# Fitting a helical minibinder to Cmr5

This site poses a problem of mixed chemistry: a mostly helical surface where glycine, alanine and larger hydrophobic residues sit beside lysines and acids. A binder has to cover the greasy parts without stranding polar groups away from water. The target is the CRISPR type III-B/RAMP module-associated protein Cmr5 from Thermogemmatispora, and the binder has 80 residues.

Target sequence: MIEEKQPARRLLEQERGKFAWNCIQEIKKLPSAELQAEYRTRALTFNQMVQINGLGATLGFLKAKATKEQKGGQEQQVLSAYGYLLQHLTNWMHQRGFVANEDQKFDALLSWVLEEADREEYRRATTECLAFGDWLRRFAEAELSKEDSQQATGPGQQGGRE

Starting binder: MKKKKEREKIFKKFVKIFKKVYKLFENGKLSYPEFRKILKEAIKIMTEAAKEFDDDDDDFFEFFFFTLKYLFRLLRKFRQ

In silico complex, binder last:
Amino acid sequence: MIEEKQPARRLLEQERGKFAWNCIQEIKKLPSAELQAEYRTRALTFNQMVQINGLGATLGFLKAKATKEQKGGQEQQVLSAYGYLLQHLTNWMHQRGFVANEDQKFDALLSWVLEEADREEYRRATTECLAFGDWLRRFAEAELSKEDSQQATGPGQQGGRE
Amino acid sequence: MKKKKEREKIFKKFVKIFKKVYKLFENGKLSYPEFRKILKEAIKIMTEAAKEFDDDDDDFFEFFFFTLKYLFRLLRKFRQ
């Protein structure tokens, strides 16, 4: 009997899946069904965006839409679904050792891509984000509800004229 | 319309970024620290745009996404 040691790849896949599962369960606990449905959409499309646009541009896009103004007076950082996804990617990549995140910033993965990653690190980070994104996609599809039959064809046209 | 005026302001900011990168690159003066600052500025402008435009303005956001994609490809050329 030789199977006392699991292959490192199988253990990594188990950790990747467990981490993604916990991310999805966190989203399910949020009170906003709209936010949950939007996160589902972002998780379902993340890998395609990375394949088409690259990791860096995809993270930049998530960052650009990552926060919403929700509370008056104080500048409260309320994360959108885009922000939660960026946070989850950052936290996983921190656990994987790609990103130092001593300040626990939700966007440290983007900062790392901009300031630290060399070409090989960027390639490995892209592969890892896609592998993690696969688990996020599966669990988001299984666990998060579509609200009001979310549009299958993009966001639709804004009705305003200019 | 207020939207059209704000869109033009944001578009002009992106045009300035492209001109700056092109001029520095053409003159051989584009350094990695300078390019990194420009890329951070582009992301800030995109954050500003996200506050003014809905997700369903596909042509406008496709231009911004194309901009980020182009800049990140240049960033990779500066790394070892």

All structures and binding outcomes here come from computation, not measurement. Each variant is built on and compared with the reference, meaning the best design so far.

## Helices 2 and 3, with a detour to helix 1

For I43L+K69R, predicted binding holds about steady, so the reference stays. On binder helix 2, Leu43 rests against target Leu114 as isoleucine does. On helix 3, Arg69 trades lysine's hydrogen bond to the target Ile52 backbone for one to Asn53. Both swaps preserve the side chain's character.

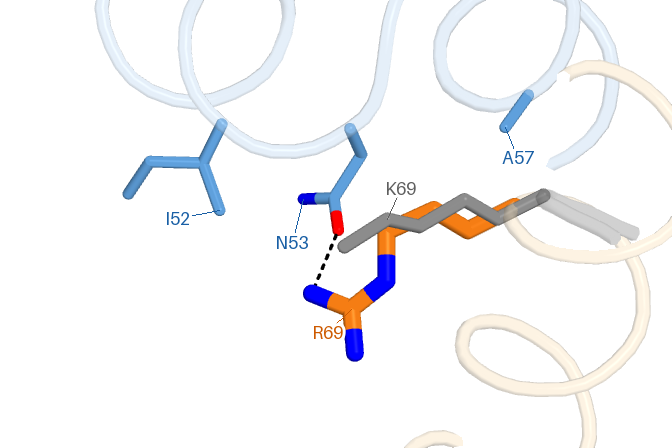
K69R beside target Ile52, Asn53 and Ala57, with the old side chain gray, the new one orange and target residues blue. Each close-up shows one of several predicted models, with close polar atoms joined by dashes; the text follows the consensus of the predictions, so the two can differ.

Our calculations indicate that A50L disfavors complex formation. Binder Ala50, on helix 2, only grazes target Ala64 and Lys65, and with leucine there the model cannot place the binder reliably. The gap may be too small for a larger side chain.

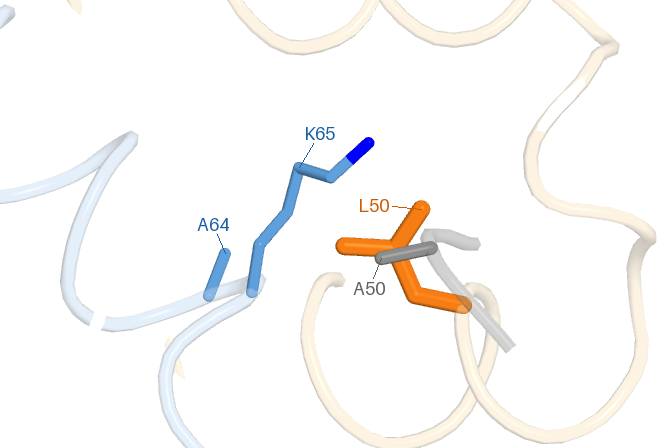
A50L with target Ala64 and Lys65.

So, M46E+F65L+L75Q versus the reference: the variant is predicted to bind more weakly, and its placement is uncertain. Binder Met46 (helix 2) normally touches target Phe61 and Ala64, while on helix 3, Phe65 covers target Met49, Asn53, Ala57 and Phe61, and Leu75 meets target Leu114. Putting glutamate and glutamine against hydrocarbon could be costly, but no single swap can be blamed.

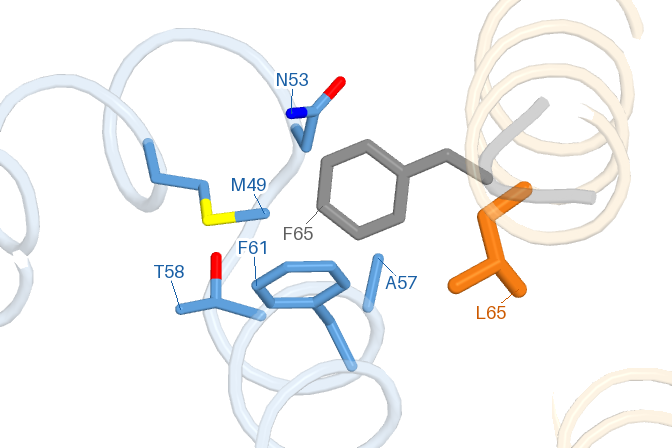
F65L among target Met49, Asn53, Ala57, Thr58 and Phe61.

For the binder carrying L39Q+L68V+R76V, modelled association is disfavored, with no dependable pose. In the reference, binder Leu39 (helix 2) contacts target Leu114; helix 3 sets Leu68 against target Ala57 and Gly60, and Arg76 against target Tyr122. Valine favors helices less than either residue it replaces, and glutamine adds polarity, though their effects cannot be separated.

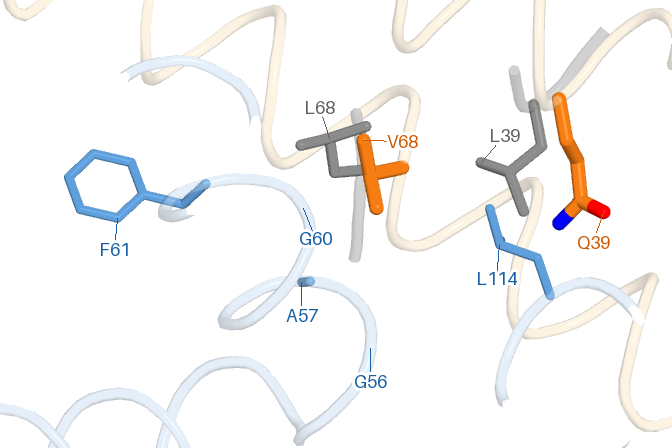
L68V and L39Q near target Gly56, Ala57, Gly60, Phe61 and Leu114.

The F65N variant looks like a worse binder in the predictions, which find no convincing way to dock it. A small polar amide probably cannot replace the nonpolar cover that binder Phe65 gives target Met49, Ala57 and Phe61.

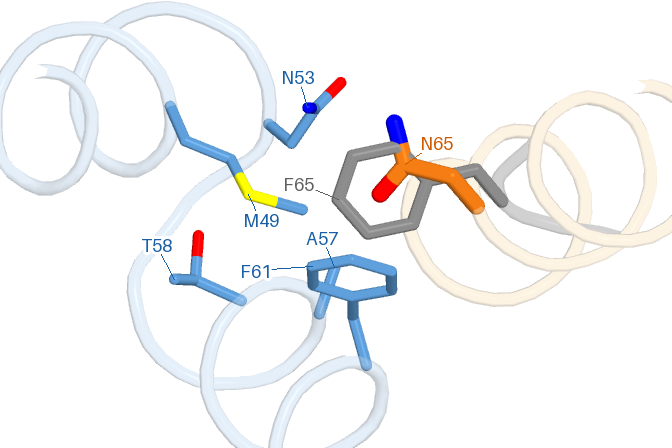
F65N among target Met49, Asn53, Ala57, Thr58 and Phe61.

Incorporating R7H is expected to leave affinity about unchanged. Neither side chain at this helix 1 position makes lasting contact with the target. The starting binder remains the reference.

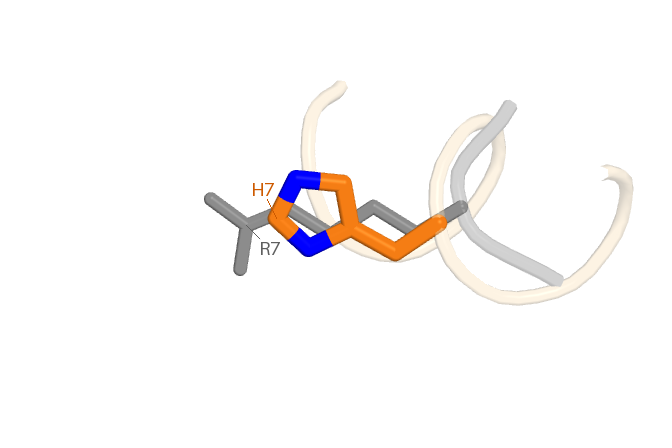
R7H, with the old binder laid onto the new pose and no target residue close enough to draw.

## The C-terminal end and the middle of the face

For R76M+R79K, predicted binding is higher, and this becomes the reference. Binder Met76 keeps the contact with target Tyr122, now without a charge. In the terminal loop, Lys79 retains arginine's hydrogen bond to the target Ala117 backbone, adds one to the Val113 backbone, and leans on Ala117 and Arg119. Binder Ile43 loses touch with target Leu114. Either less positive charge near target Arg119 or a better fit against its loop could explain the gain.

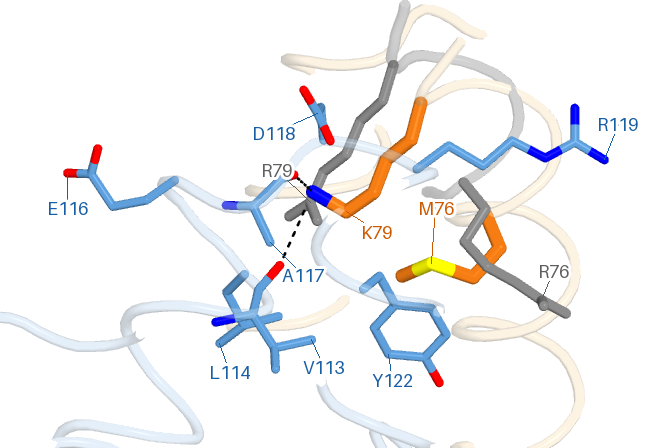
R79K and R76M beside the target stretch from Val113 to Tyr122, including Ala117 and Arg119.

Our calculations indicate that K44L+T47I+L68A favors complex formation, so these swaps carry forward too. On binder helix 2, position 44 stays clear of the target, while Ile47 settles onto target Lys63 and Ala64, which threonine only brushes. Binder Ala68 keeps target Ala57 but gives up Gly60.

The pose shifts: binder Arg36 now hydrogen-bonds to the backbone of target Val113, Leu114 and Ala117. Binder Tyr32 and Leu39 let go of target Leu114, and binder Met46 leaves target Ala64. More bulk at 47 and less at 68 may seat the helices better, but neither is tested alone.

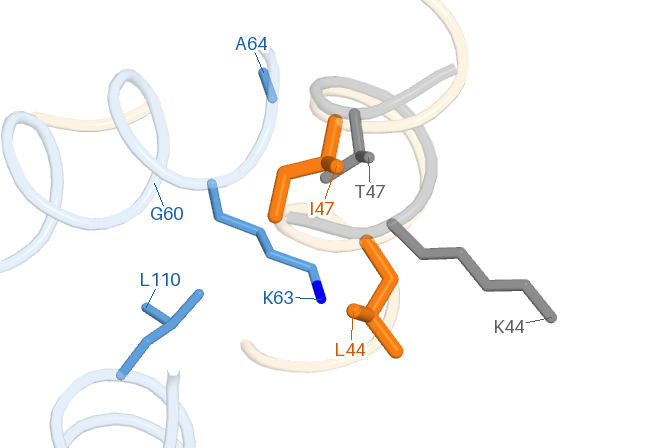
T47I and K44L near target Gly60, Lys63, Ala64 and Leu110, with the old binder laid onto the new pose.

## The charged edges

So, Y32K+R36L versus the reference: the variant is predicted to bind more weakly. Both positions are on binder helix 2. Tyr32 skims target Ala117 and Asp118, and Lys32 merely skims Glu115. Leu36 touches target Leu114 and Glu115, but its side chain cannot donate arginine's hydrogen bonds. The binder moves, gaining hydrophobic contacts at target Leu114 and losing its hold on target Lys65 and the Ile52 backbone. The extra packing apparently does not compensate.

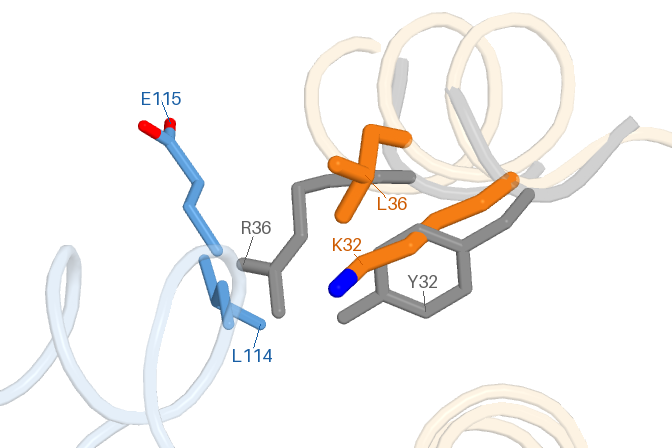
R36L and Y32K beside target Leu114 and Glu115, with the old binder laid onto the new pose.

For the binder carrying K40E+D54E+D55E, predicted association is strongly disfavored, and no trustworthy pose emerges. Binder Lys40 (helix 2) normally forms a salt bridge with target Glu115, so charge reversal is a plausible culprit. The loop swaps could also matter: binder Asp54 has no regular partner, but Asp55 sits against target Lys65, with a backbone hydrogen bond.

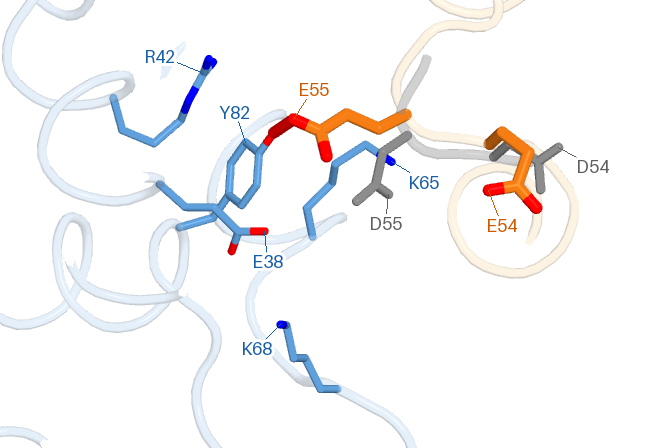
D55E and D54E near target Glu38, Arg42, Lys65, Lys68 and Tyr82.

## Along helix 3 and its adjoining loops

The I47V+F72M+K79L variant looks like a far worse binder in the model. Binder Val47 keeps target Lys63 but loses Ala64. On helix 3, Phe72 spans target Gly56, Val113 and Tyr122, whereas Met72 reaches only Ala57. Binder position 79, by now only grazing target Arg119, does the same as leucine. New contacts from binder Tyr32 and Ile43 accompany losses at Arg36, Phe64 and Phe65. Reduced coverage at 47 and 72 is a reasonable suspect.

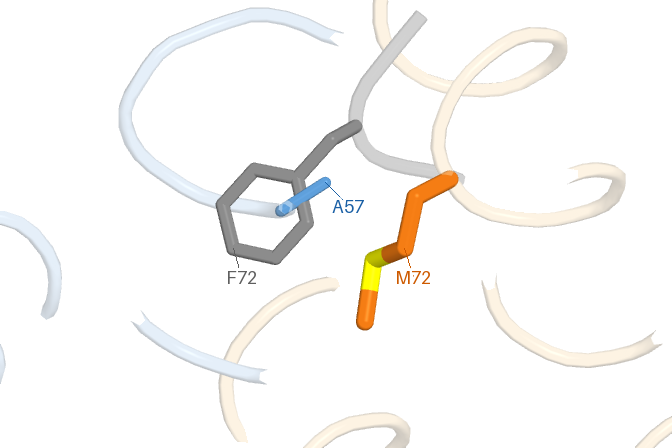
F72M beside target Ala57, with the old binder laid onto the new pose.

Incorporating K69L is predicted to reduce affinity. Binder Lys69 hydrogen-bonds to the target Ile52 backbone and lies along Asn53; leucine holds neither. The binder repositions, with its Tyr32 engaging target residues 117 to 119 while its Phe64 leaves target Gly60 and Phe61. Since arginine was tolerated earlier, position 69 seems to need a long hydrogen-bond donor.

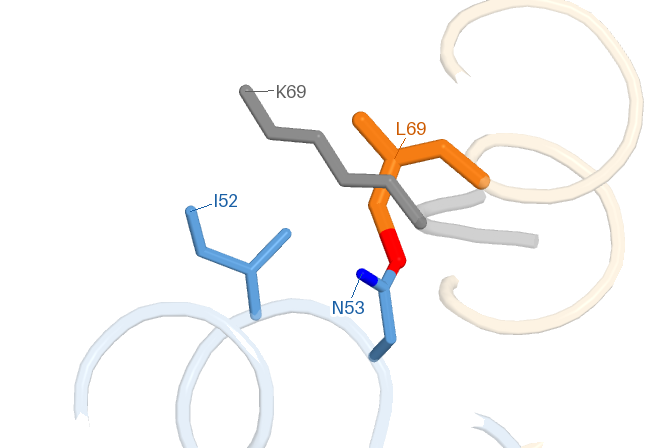
K69L beside target Ile52 and Asn53, with the old binder laid onto the new pose.

For F61D+F64Q, predicted binding is much lower, and the complex has no reliable arrangement. On helix 3, the binder's Phe61 normally meets the target's Phe61 and Lys65, while binder Phe64 covers target Gly60, Phe61 and Ala64. Making both polar likely removes much of the hydrophobic burial here.

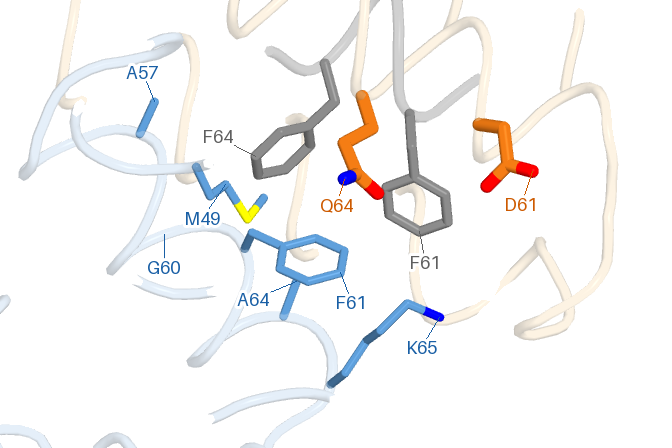
F64Q and F61D near target Met49, Ala57, Gly60, Phe61, Ala64 and Lys65.

Our calculations indicate that F65L favors complex formation, making it the new reference. Binder Leu65 touches the same target residues as phenylalanine: Met49, Asn53, Ala57 and Phe61. The contacts don't explain the gain, though a smaller hydrophobe may fit more comfortably. This swap appeared earlier in a weaker variant, with different companions and a different background, so a combined result says little about each part.

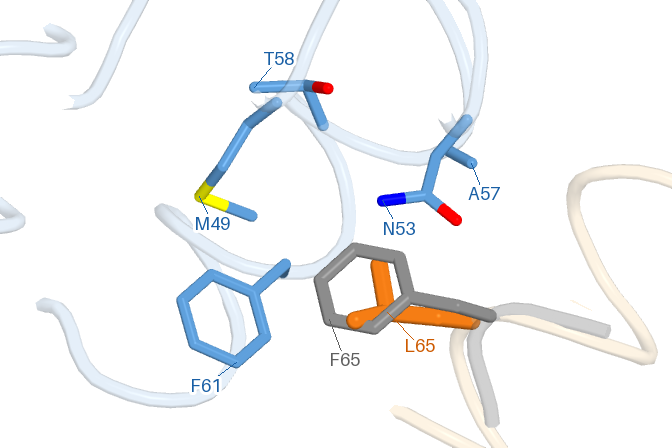
F65L among target Met49, Asn53, Ala57, Thr58 and Phe61.

So, K40R+D56P+D58L versus the reference: the variant is predicted to bind far more weakly. Binder Arg40 keeps the salt bridge to target Glu115, and binder positions 56 (loop) and 58 (helix 3) stay off the target. Yet binder Asp55 and Phe61 lose target Lys65, and binder Arg36 loses its bond to the target Val113 backbone. The swaps at 56 and 58 may reshape the turn into helix 3, although that is not isolated.

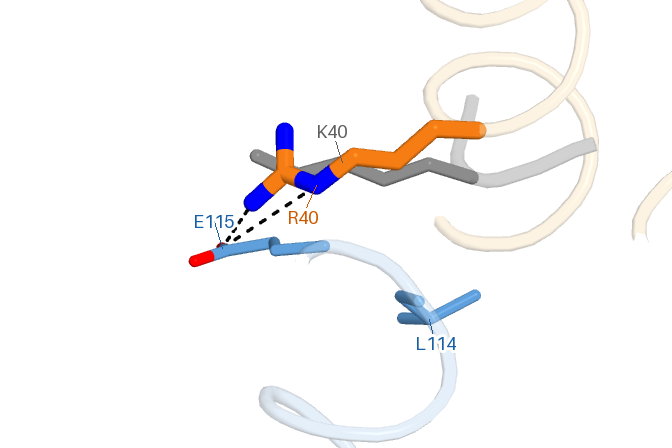
K40R beside target Leu114 and Glu115.

## What this target wants

The best design carries K44L+T47I+F65L+L68A+R76M+R79K. It is predicted to bind far better than the start, with a confidently modelled interface.

Final binder: MKKKKEREKIFKKFVKIFKKVYKLFENGKLSYPEFRKILKEAILIMIEAAKEFDDDDDDFFEFFLFTAKYLFRLLMKFKQ

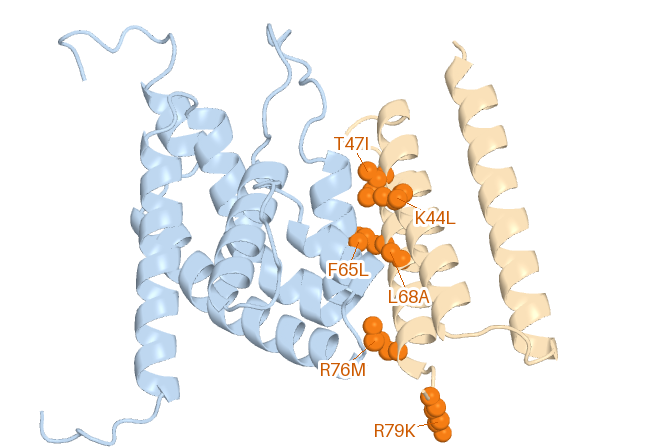
The whole final complex, with the target pale blue, the binder pale orange and side chains that differ from the start as orange spheres.

The predictions favor a nonpolar center: binder Phe61, Phe64 and Leu65 around target Phe61, and binder Phe72 across target Gly56, Val113 and Tyr122. Binder Ile47, small Ala68 and Met76 complete that face, though each arrived with other swaps.

At the edges, they favor long, positively charged donors: binder Arg36 for the target backbone at Val113, Leu114 and Ala117, Lys40 for target Glu115, and lysine or arginine at 69 for target Ile52 or Asn53. Binder Asp55 supplies a salt bridge to target Lys68.

They argue against polar residues in the center, leucine at binder position 50, and hydrophobic replacements for the donors. Less certainly, they warn against an acid facing target Glu115 and against remodelling the loop before helix 3.